The target is the divalent-cation tolerance protein CutA from an Acidobacteriota bacterium.

Target sequence: MTDNASDKKIVFTTSGTKEEAEDIAWALVERKLAACVNIVALTSIFRWKNEIESSPEFLLIIKTTAAAFERVRDAIKELNSYEMPECIQLPIEAGSEVYLKWIAESVE

Starting nanobody, numbered sequentially along the chain: EVQLVESGGGLVQPGGSLRLSCAASGFTGSNQLIAWFRQAPGKEREGVSGIYTYFGRTYYADSVKGRFTISSDNAKNTVYLQMNSLRPEDTAVYYCARVARSFGSPLDQKYVDYWGKGTLVTVSS

This is the structural model for those sequences.
Amino acid sequence: MTDNASDKKIVFTTSGTKEEAEDIAWALVERKLAACVNIVALTSIFRWKNEIESSPEFLLIIKTTAAAFERVRDAIKELNSYEMPECIQLPIEAGSEVYLKWIAESVE
Amino acid sequence: EVQLVESGGGLVQPGGSLRLSCAASGFTGSNQLIAWFRQAPGKEREGVSGIYTYFGRTYYADSVKGRFTISSDNAKNTVYLQMNSLRPEDTAVYYCARVARSFGSPLDQKYVDYWGKGTLVTVSS
């Protein structure tokens, strides 16, 4: 395995509706900022106005490159309706060569 | 700072039409969830319609589907509610609101963080 996984990243953001999650995901792929975005329904537990709340939300798992991260971050800030949207980057330590190459070829 | 200013309320006969405007400014980001809520005398406030302003996704309460249309003019930072085929039960104070977080339904007032002052709509013979 000779391909370098450190150039590829996973980015997380969260949306309160499936429709918004799909719209953001579509925009990221269409703009070539992500190779793929997985959308996962989940339950979030968080503090809101001094009460702890439990709400269904949608996690976007964004497969992208290190070089594209700042543009992904800026697109999330532009497009996510939350005032302070989640935008965190995780490293990919290893992956299949074919898949990692596909990520690189899909992101500009 | 965030500002929401409603206008366009008034008296209209049943079957008539009215267009409400919400001038919305001071937000960061391009895609805002803006919604109209209404409160009739003696009743709880309820969601009417909502829009994600950048993508144009719209939502409607069942009681207004087919009669009301929400839209956004982003160049003017204004959200509109076109109300057609008005009925006496549509009489209420209509509030423009920003929904900070939606969950399952973008018309849930629990997560509203900014309210306008409201505009009165009266539907009467």

All structures and binding effects here are computational predictions, and none was measured in an experiment.

## Step 1: Asn31→Lys

Asn31→Lys, in the binder's CDR1, is predicted to diminish binding sharply. Asn31 lies against target Leu79, hydrogen-bonds to its backbone, and pairs backbone to backbone with target Glu78. The lysine variant cannot be placed reliably, so its contacts are unknown. A long, charged chain may not fit where a short amide does. The starting design remains the incumbent, the best so far.

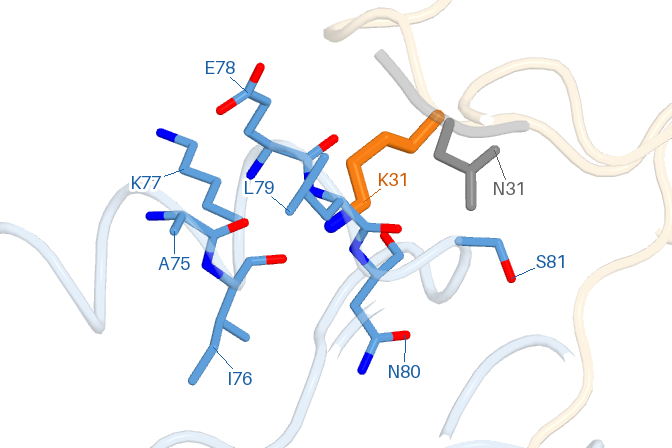
Asn31→Lys overlaid on the earlier pose near target Glu78 and Leu79, with the old side chain gray, the new one orange and target residues blue. Only one of the repeated predictions is pictured each time, with dashes for its possible hydrogen bonds; the discussion ignores those that don't recur across predictions.

## Step 2: Pro106→Val

With Pro106→Val in CDR3, predicted affinity increases. The proline has no lasting contact with the target, and valine only grazes target Thr17. So light a touch hardly explains the gain, though removing proline's rigid ring may let the loop settle differently. Val106 joins the incumbent.

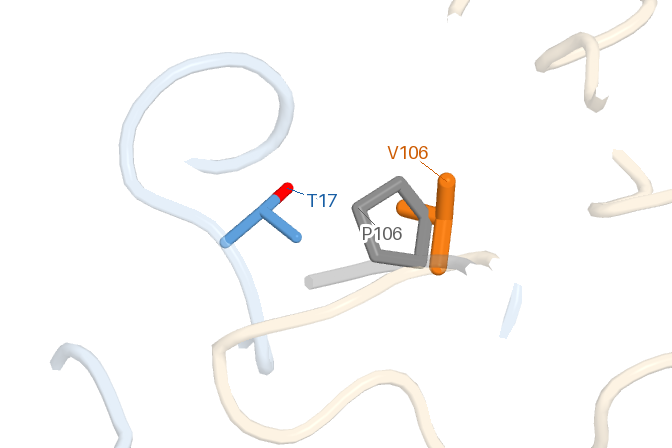
Pro106→Val beside target Thr17.

## Step 3: Tyr59→Gln

Tyr59→Gln, in CDR2, is predicted to destabilize the complex. Tyrosine hydrogen-bonds to target Glu19, while the shorter glutamine apparently reaches no partner. Binder Tyr52 also loses its hold on target Thr17 and Glu20, and binder Gly104 its backbone bond to target Gly16. Tyr59 stays.

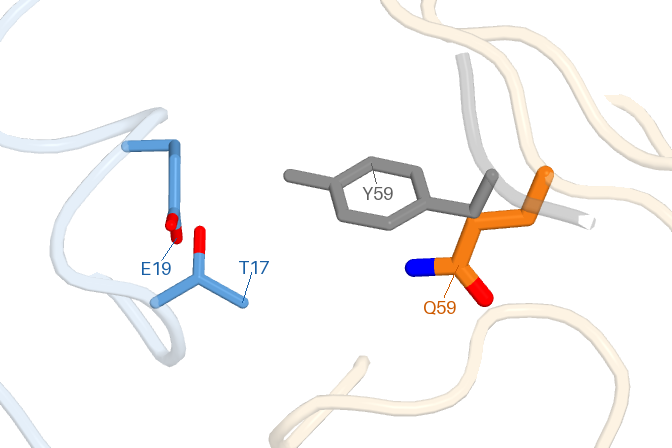
Tyr59→Gln with target Thr17 and Glu19.

## Step 4: Val106→Thr

Predicted affinity decreases with Val106→Thr. Threonine resembles valine in shape but swaps a methyl for a hydroxyl, and the faint contact with target Thr17 disappears. Binder Lys110 gains a backbone hydrogen bond with target Trp48, but binder Tyr52 and Tyr59 lose their bonds to target Thr17 and Glu19. A nonpolar branch may support these neighbors better, and valine is kept.

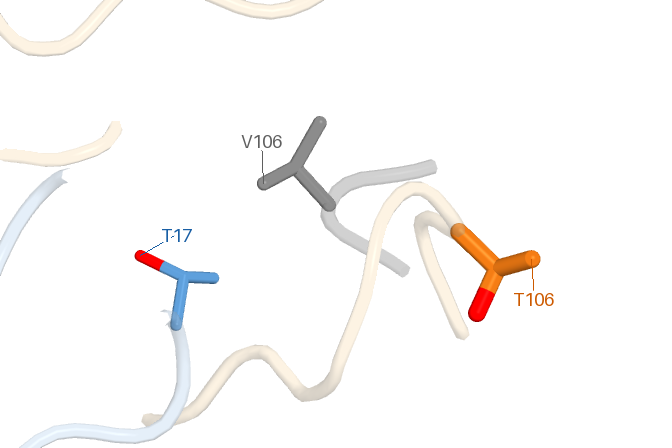
Val106→Thr beside target Thr17.

## Step 5: Arg98→Ala

Arg98→Ala, in CDR3, leaves predicted affinity essentially unchanged. Arginine forms a salt bridge with target Glu83, and alanine offers no replacement. The bridge seems to contribute little overall, as is common when pairing charges means giving up contact with water. The incumbent keeps Arg98.

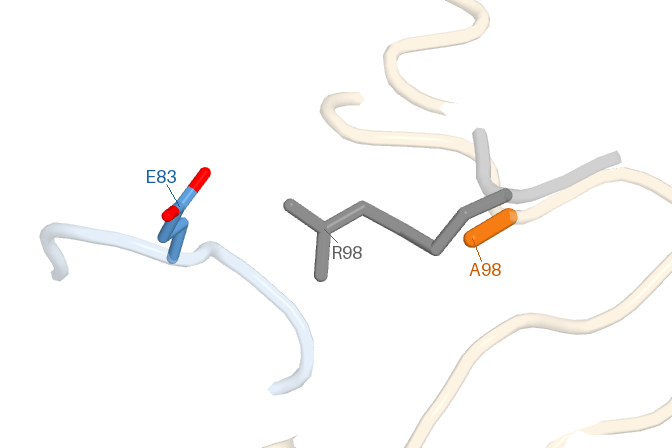
Arg98→Ala with target Glu83.

## Step 6: Phe55→Leu

Phe55→Leu, in CDR2, is predicted to destabilize the complex severely. The ring rests against Asp23, Ile24 and Leu79 on the target's helices. Leucine retains only Asp23, and binder Arg57 stops packing against that residue. Although hydrophobic, leucine appears too small to span the patch, so Phe55 remains.

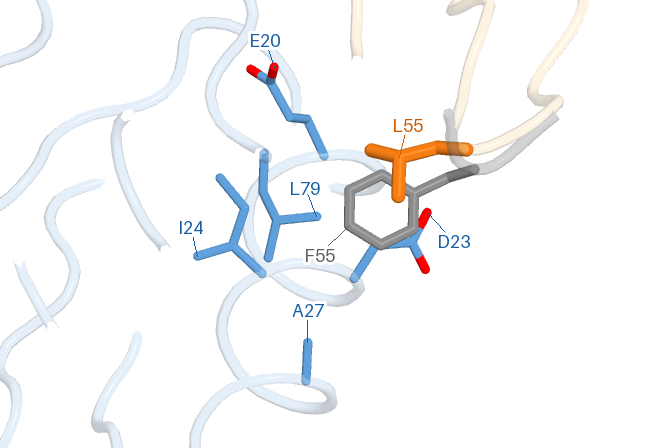
Phe55→Leu among target Glu20, Asp23, Ile24, Ala27 and Leu79.

## Step 7: Tyr52→Ile

The CDR2 mutation Tyr52→Ile is predicted to diminish binding. Tyrosine hydrogen-bonds to target Thr17 and lies against target Glu20 and Ser81; isoleucine, with no ring or hydroxyl, keeps only Glu20. Binder Ser30 and Asn31 also lose their backbone pairing with target Glu78, and other bonds to Glu78 evidently fail to compensate. Tyrosine is retained.

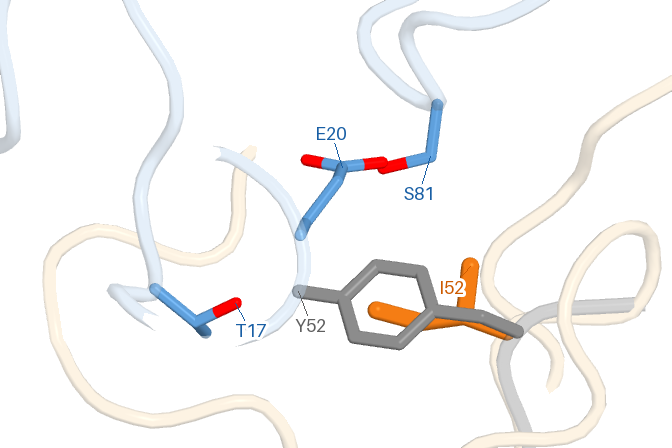
Tyr52→Ile with target Thr17, Glu20 and Ser81.

## Step 8: Phe55→Lys

Predicted affinity decreases steeply with Phe55→Lys. The variant has no dependable modelled position, so no new contacts can be assigned. Lysine could in principle pair with target Asp23, but a thin, charged chain is probably poor cover for the nonpolar Ile24 and Leu79 beside it. The incumbent stands.

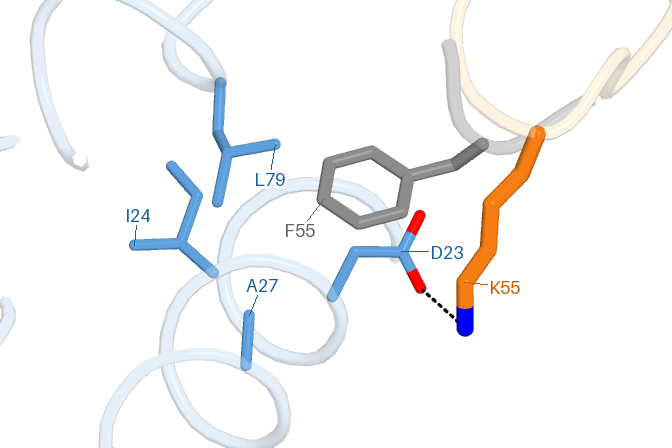
Phe55→Lys with target Asp23, Ile24, Ala27 and Leu79.

## Step 9: Asp113→Ser

Asp113→Ser, in CDR3, is predicted to boost binding. Aspartate holds a negative charge close to the negative target Glu83. Neutral serine merely brushes that residue, and binder Arg98 and Ala100 now nestle against it. Relief of charge repulsion is the likely cause. Ser113 is carried forward alongside Val106.

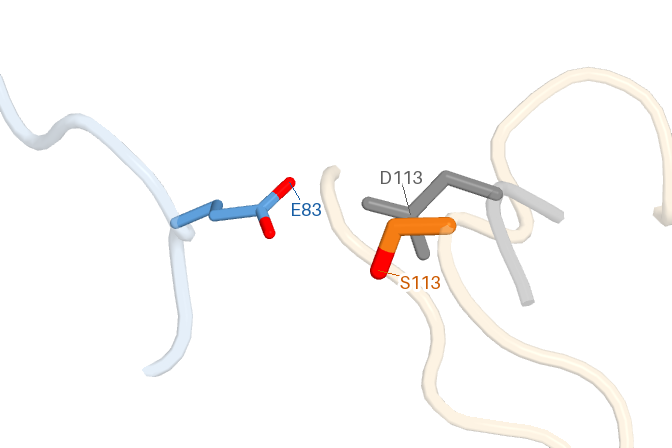
Asp113→Ser beside target Glu83.

## Step 10: Arg98→Lys

Arg98→Lys has no appreciable effect on predicted binding. Like arginine, lysine lies along target Glu83 and hydrogen-bonds to the backbone of target Ser81, but it lacks the salt bridge. Binder Phe55 picks up contact with target Ala27. As with alanine, the bridge looks dispensable, and the incumbent is unchanged.

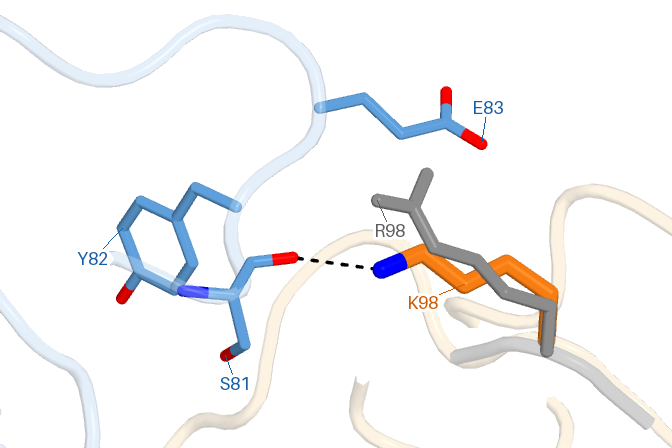
Arg98→Lys with target Ser81, Tyr82 and Glu83.

## Step 11: Tyr114→Phe

Predicted affinity holds steady with Tyr114→Phe, at the end of CDR3. Tyrosine only skims target Glu83, and that contact fades without the hydroxyl. The position seems peripheral to the interface, and Tyr114 stays.

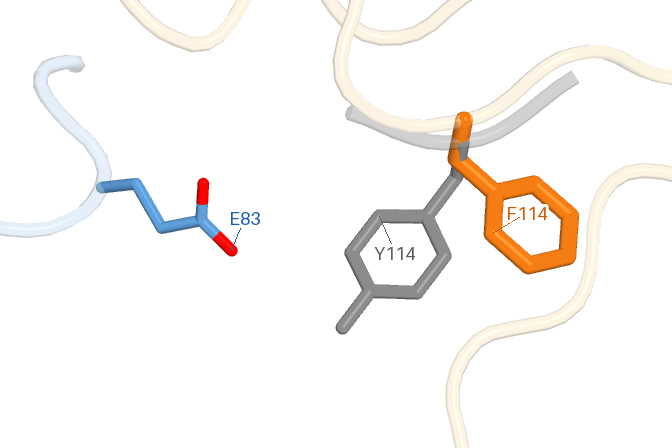
Tyr114→Phe near target Glu83.

## Step 12: Phe103→Asp

Phe103→Asp, in CDR3, is predicted to stabilize the complex. Phenylalanine lies against target Phe46, Ser55 and Glu57, whereas aspartate only grazes target Gly16, Ser55 and Pro56. Its own contacts do not explain the gain. However, binder Arg101 now meets target Phe46, so removing the ring may make room for a better arrangement. Asp103 enters the incumbent.

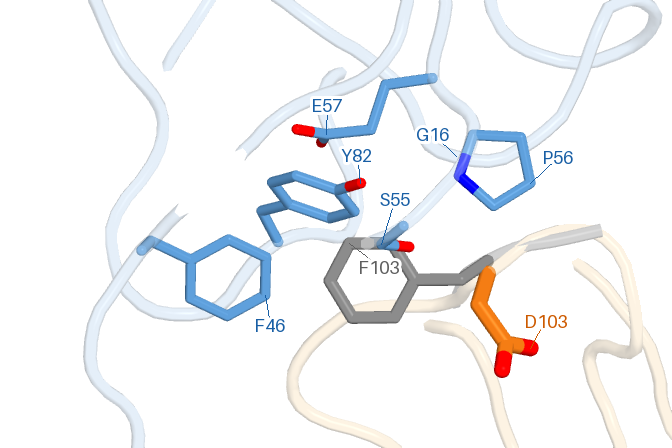
Phe103→Asp among target Gly16, Phe46, Ser55, Pro56, Glu57 and Tyr82.

## Step 13: Phe55→Ile

Phe55→Ile is predicted to diminish binding greatly. Like leucine, isoleucine keeps target Asp23 but loses Ile24 and Leu79. Binder Ser30, Asn31 and Tyr52 give up hydrogen bonds, although binder Tyr54 and Ser113 form new ones. All the substitutions here suggest that the patch needs a broad, flat ring, and Phe55 is kept.

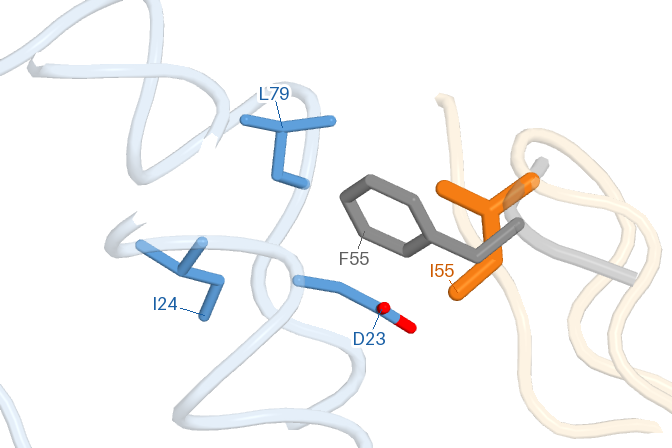
Phe55→Ile with target Asp23, Ile24 and Leu79.

## Step 14: Arg101→Leu

With Arg101→Leu in CDR3, predicted affinity decreases. Leucine preserves arginine's contacts with target Phe46, Trp48 and Tyr82 but cannot form its salt bridge to target Glu57. Binder Tyr111 gains a hydrogen bond to target Glu53, apparently too little in exchange. A positive charge seems to matter here, unlike at binder position 98, and Arg101 remains.

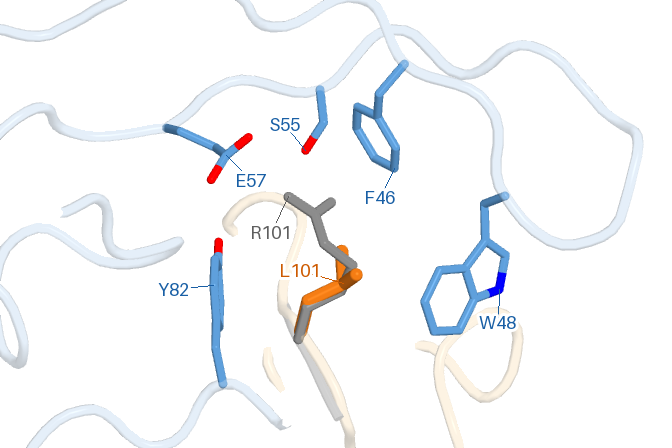
Arg101→Leu with target Phe46, Trp48, Ser55, Glu57 and Tyr82.

## Step 15: Tyr111→Asn

Tyr111→Asn, also in CDR3, is predicted to destabilize the complex. Tyrosine leans on the target's strand residues Phe46 and Trp48, while the small, polar asparagine scarcely reaches Trp48. The salt bridge from binder Arg101 to target Glu57 also disappears, suggesting that the ring both covers aromatic surface and steadies the loop. Tyr111 is retained.

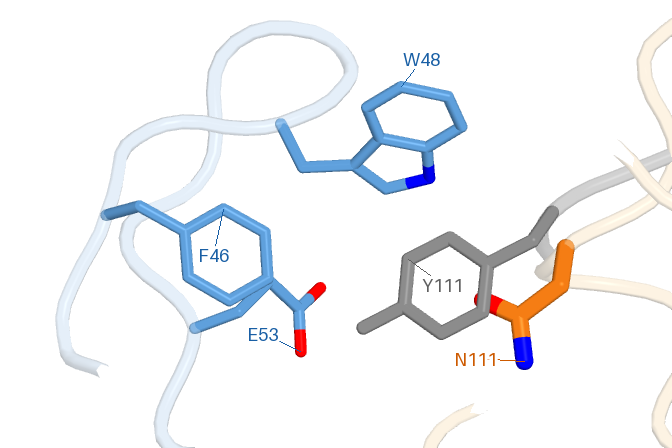
Tyr111→Asn with target Phe46, Trp48 and Glu53.

## Step 16: Tyr52→Arg

Predicted affinity decreases with Tyr52→Arg. Arginine keeps tyrosine's contacts with target Thr17, Glu20 and Ser81, adding a hydrogen bond to Ser81 and a salt bridge to Glu20. Binder Arg57 also gains a bridge to target Glu19, but binder Phe55 slips off target Ile24. That loss, or the cost of burying a flexible charged chain, may outweigh the additions. Tyr52 stays.

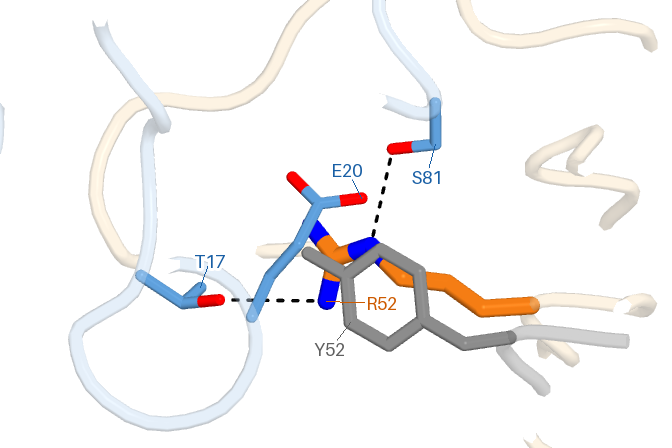
Tyr52→Arg with target Thr17, Glu20 and Ser81.

## Step 17: Ser102→Lys

Ser102→Lys, in CDR3, is predicted to destabilize the complex markedly. Serine takes part in a backbone hydrogen bond with target Tyr82; lysine only brushes Tyr82 and Gly16. New bonds form elsewhere in the loop, but binder Tyr52, Tyr59 and Arg98 lose their polar links to target Thr17, Glu19 and Glu83. The longer chain probably forces a rearrangement, and Ser102 is kept.

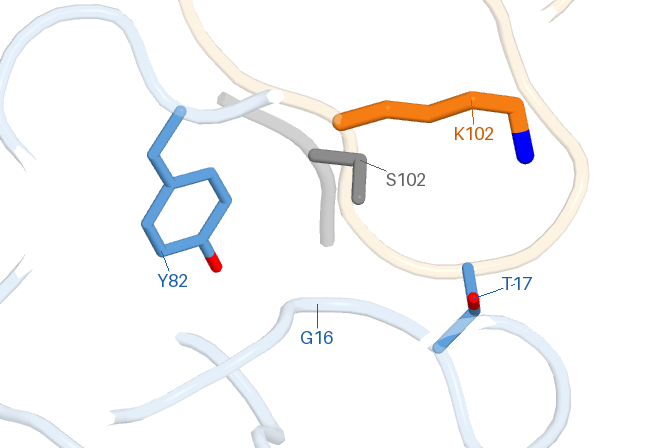
Ser102→Lys with target Gly16, Thr17 and Tyr82.

## What the target wants

The best design combines Pro106→Val, Asp113→Ser and Phe103→Asp, and its predicted affinity is far above that of the start, with a confidently modelled interface.

Final sequence: EVQLVESGGGLVQPGGSLRLSCAASGFTGSNQLIAWFRQAPGKEREGVSGIYTYFGRTYYADSVKGRFTISSDNAKNTVYLQMNSLRPEDTAVYYCARVARSDGSVLDQKYVSYWGKGTLVTVSS

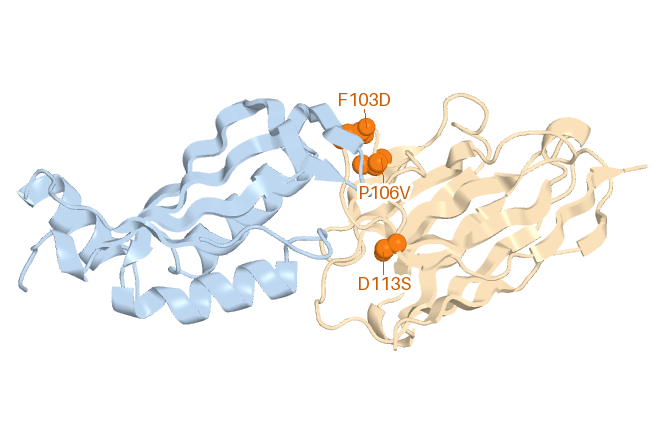
The final complex, with the target pale blue, the binder pale orange and the side chains that differ from the start as orange spheres.

Against the target's helices, the predictions favor aromatic residues. Binder Phe55 covers target Ile24 and Leu79, while binder Tyr52 and Tyr59 offer hydroxyls to target Thr17 and Glu19. Beside them, the short amide of binder Asn31 suits the backbone around target Glu78 and Leu79.

Against the target's Phe46 and Trp48, they favor a ring at binder position 111 and an arginine at 101 that also reaches target Glu57. Elsewhere in CDR3 they prefer modest side chains: serine at 102, aspartate at 103, valine at 106 and neutral serine at 113. Binder positions 98 and 114 tolerate the changes tried.

The predictions argue against lysine at binder positions 31, 55 and 102, aliphatic substitutes for the rings at 52 and 55, and a negative charge at 113 beside target Glu83. Although this target surface is acidic, an extra salt bridge does not by itself ensure better predicted binding.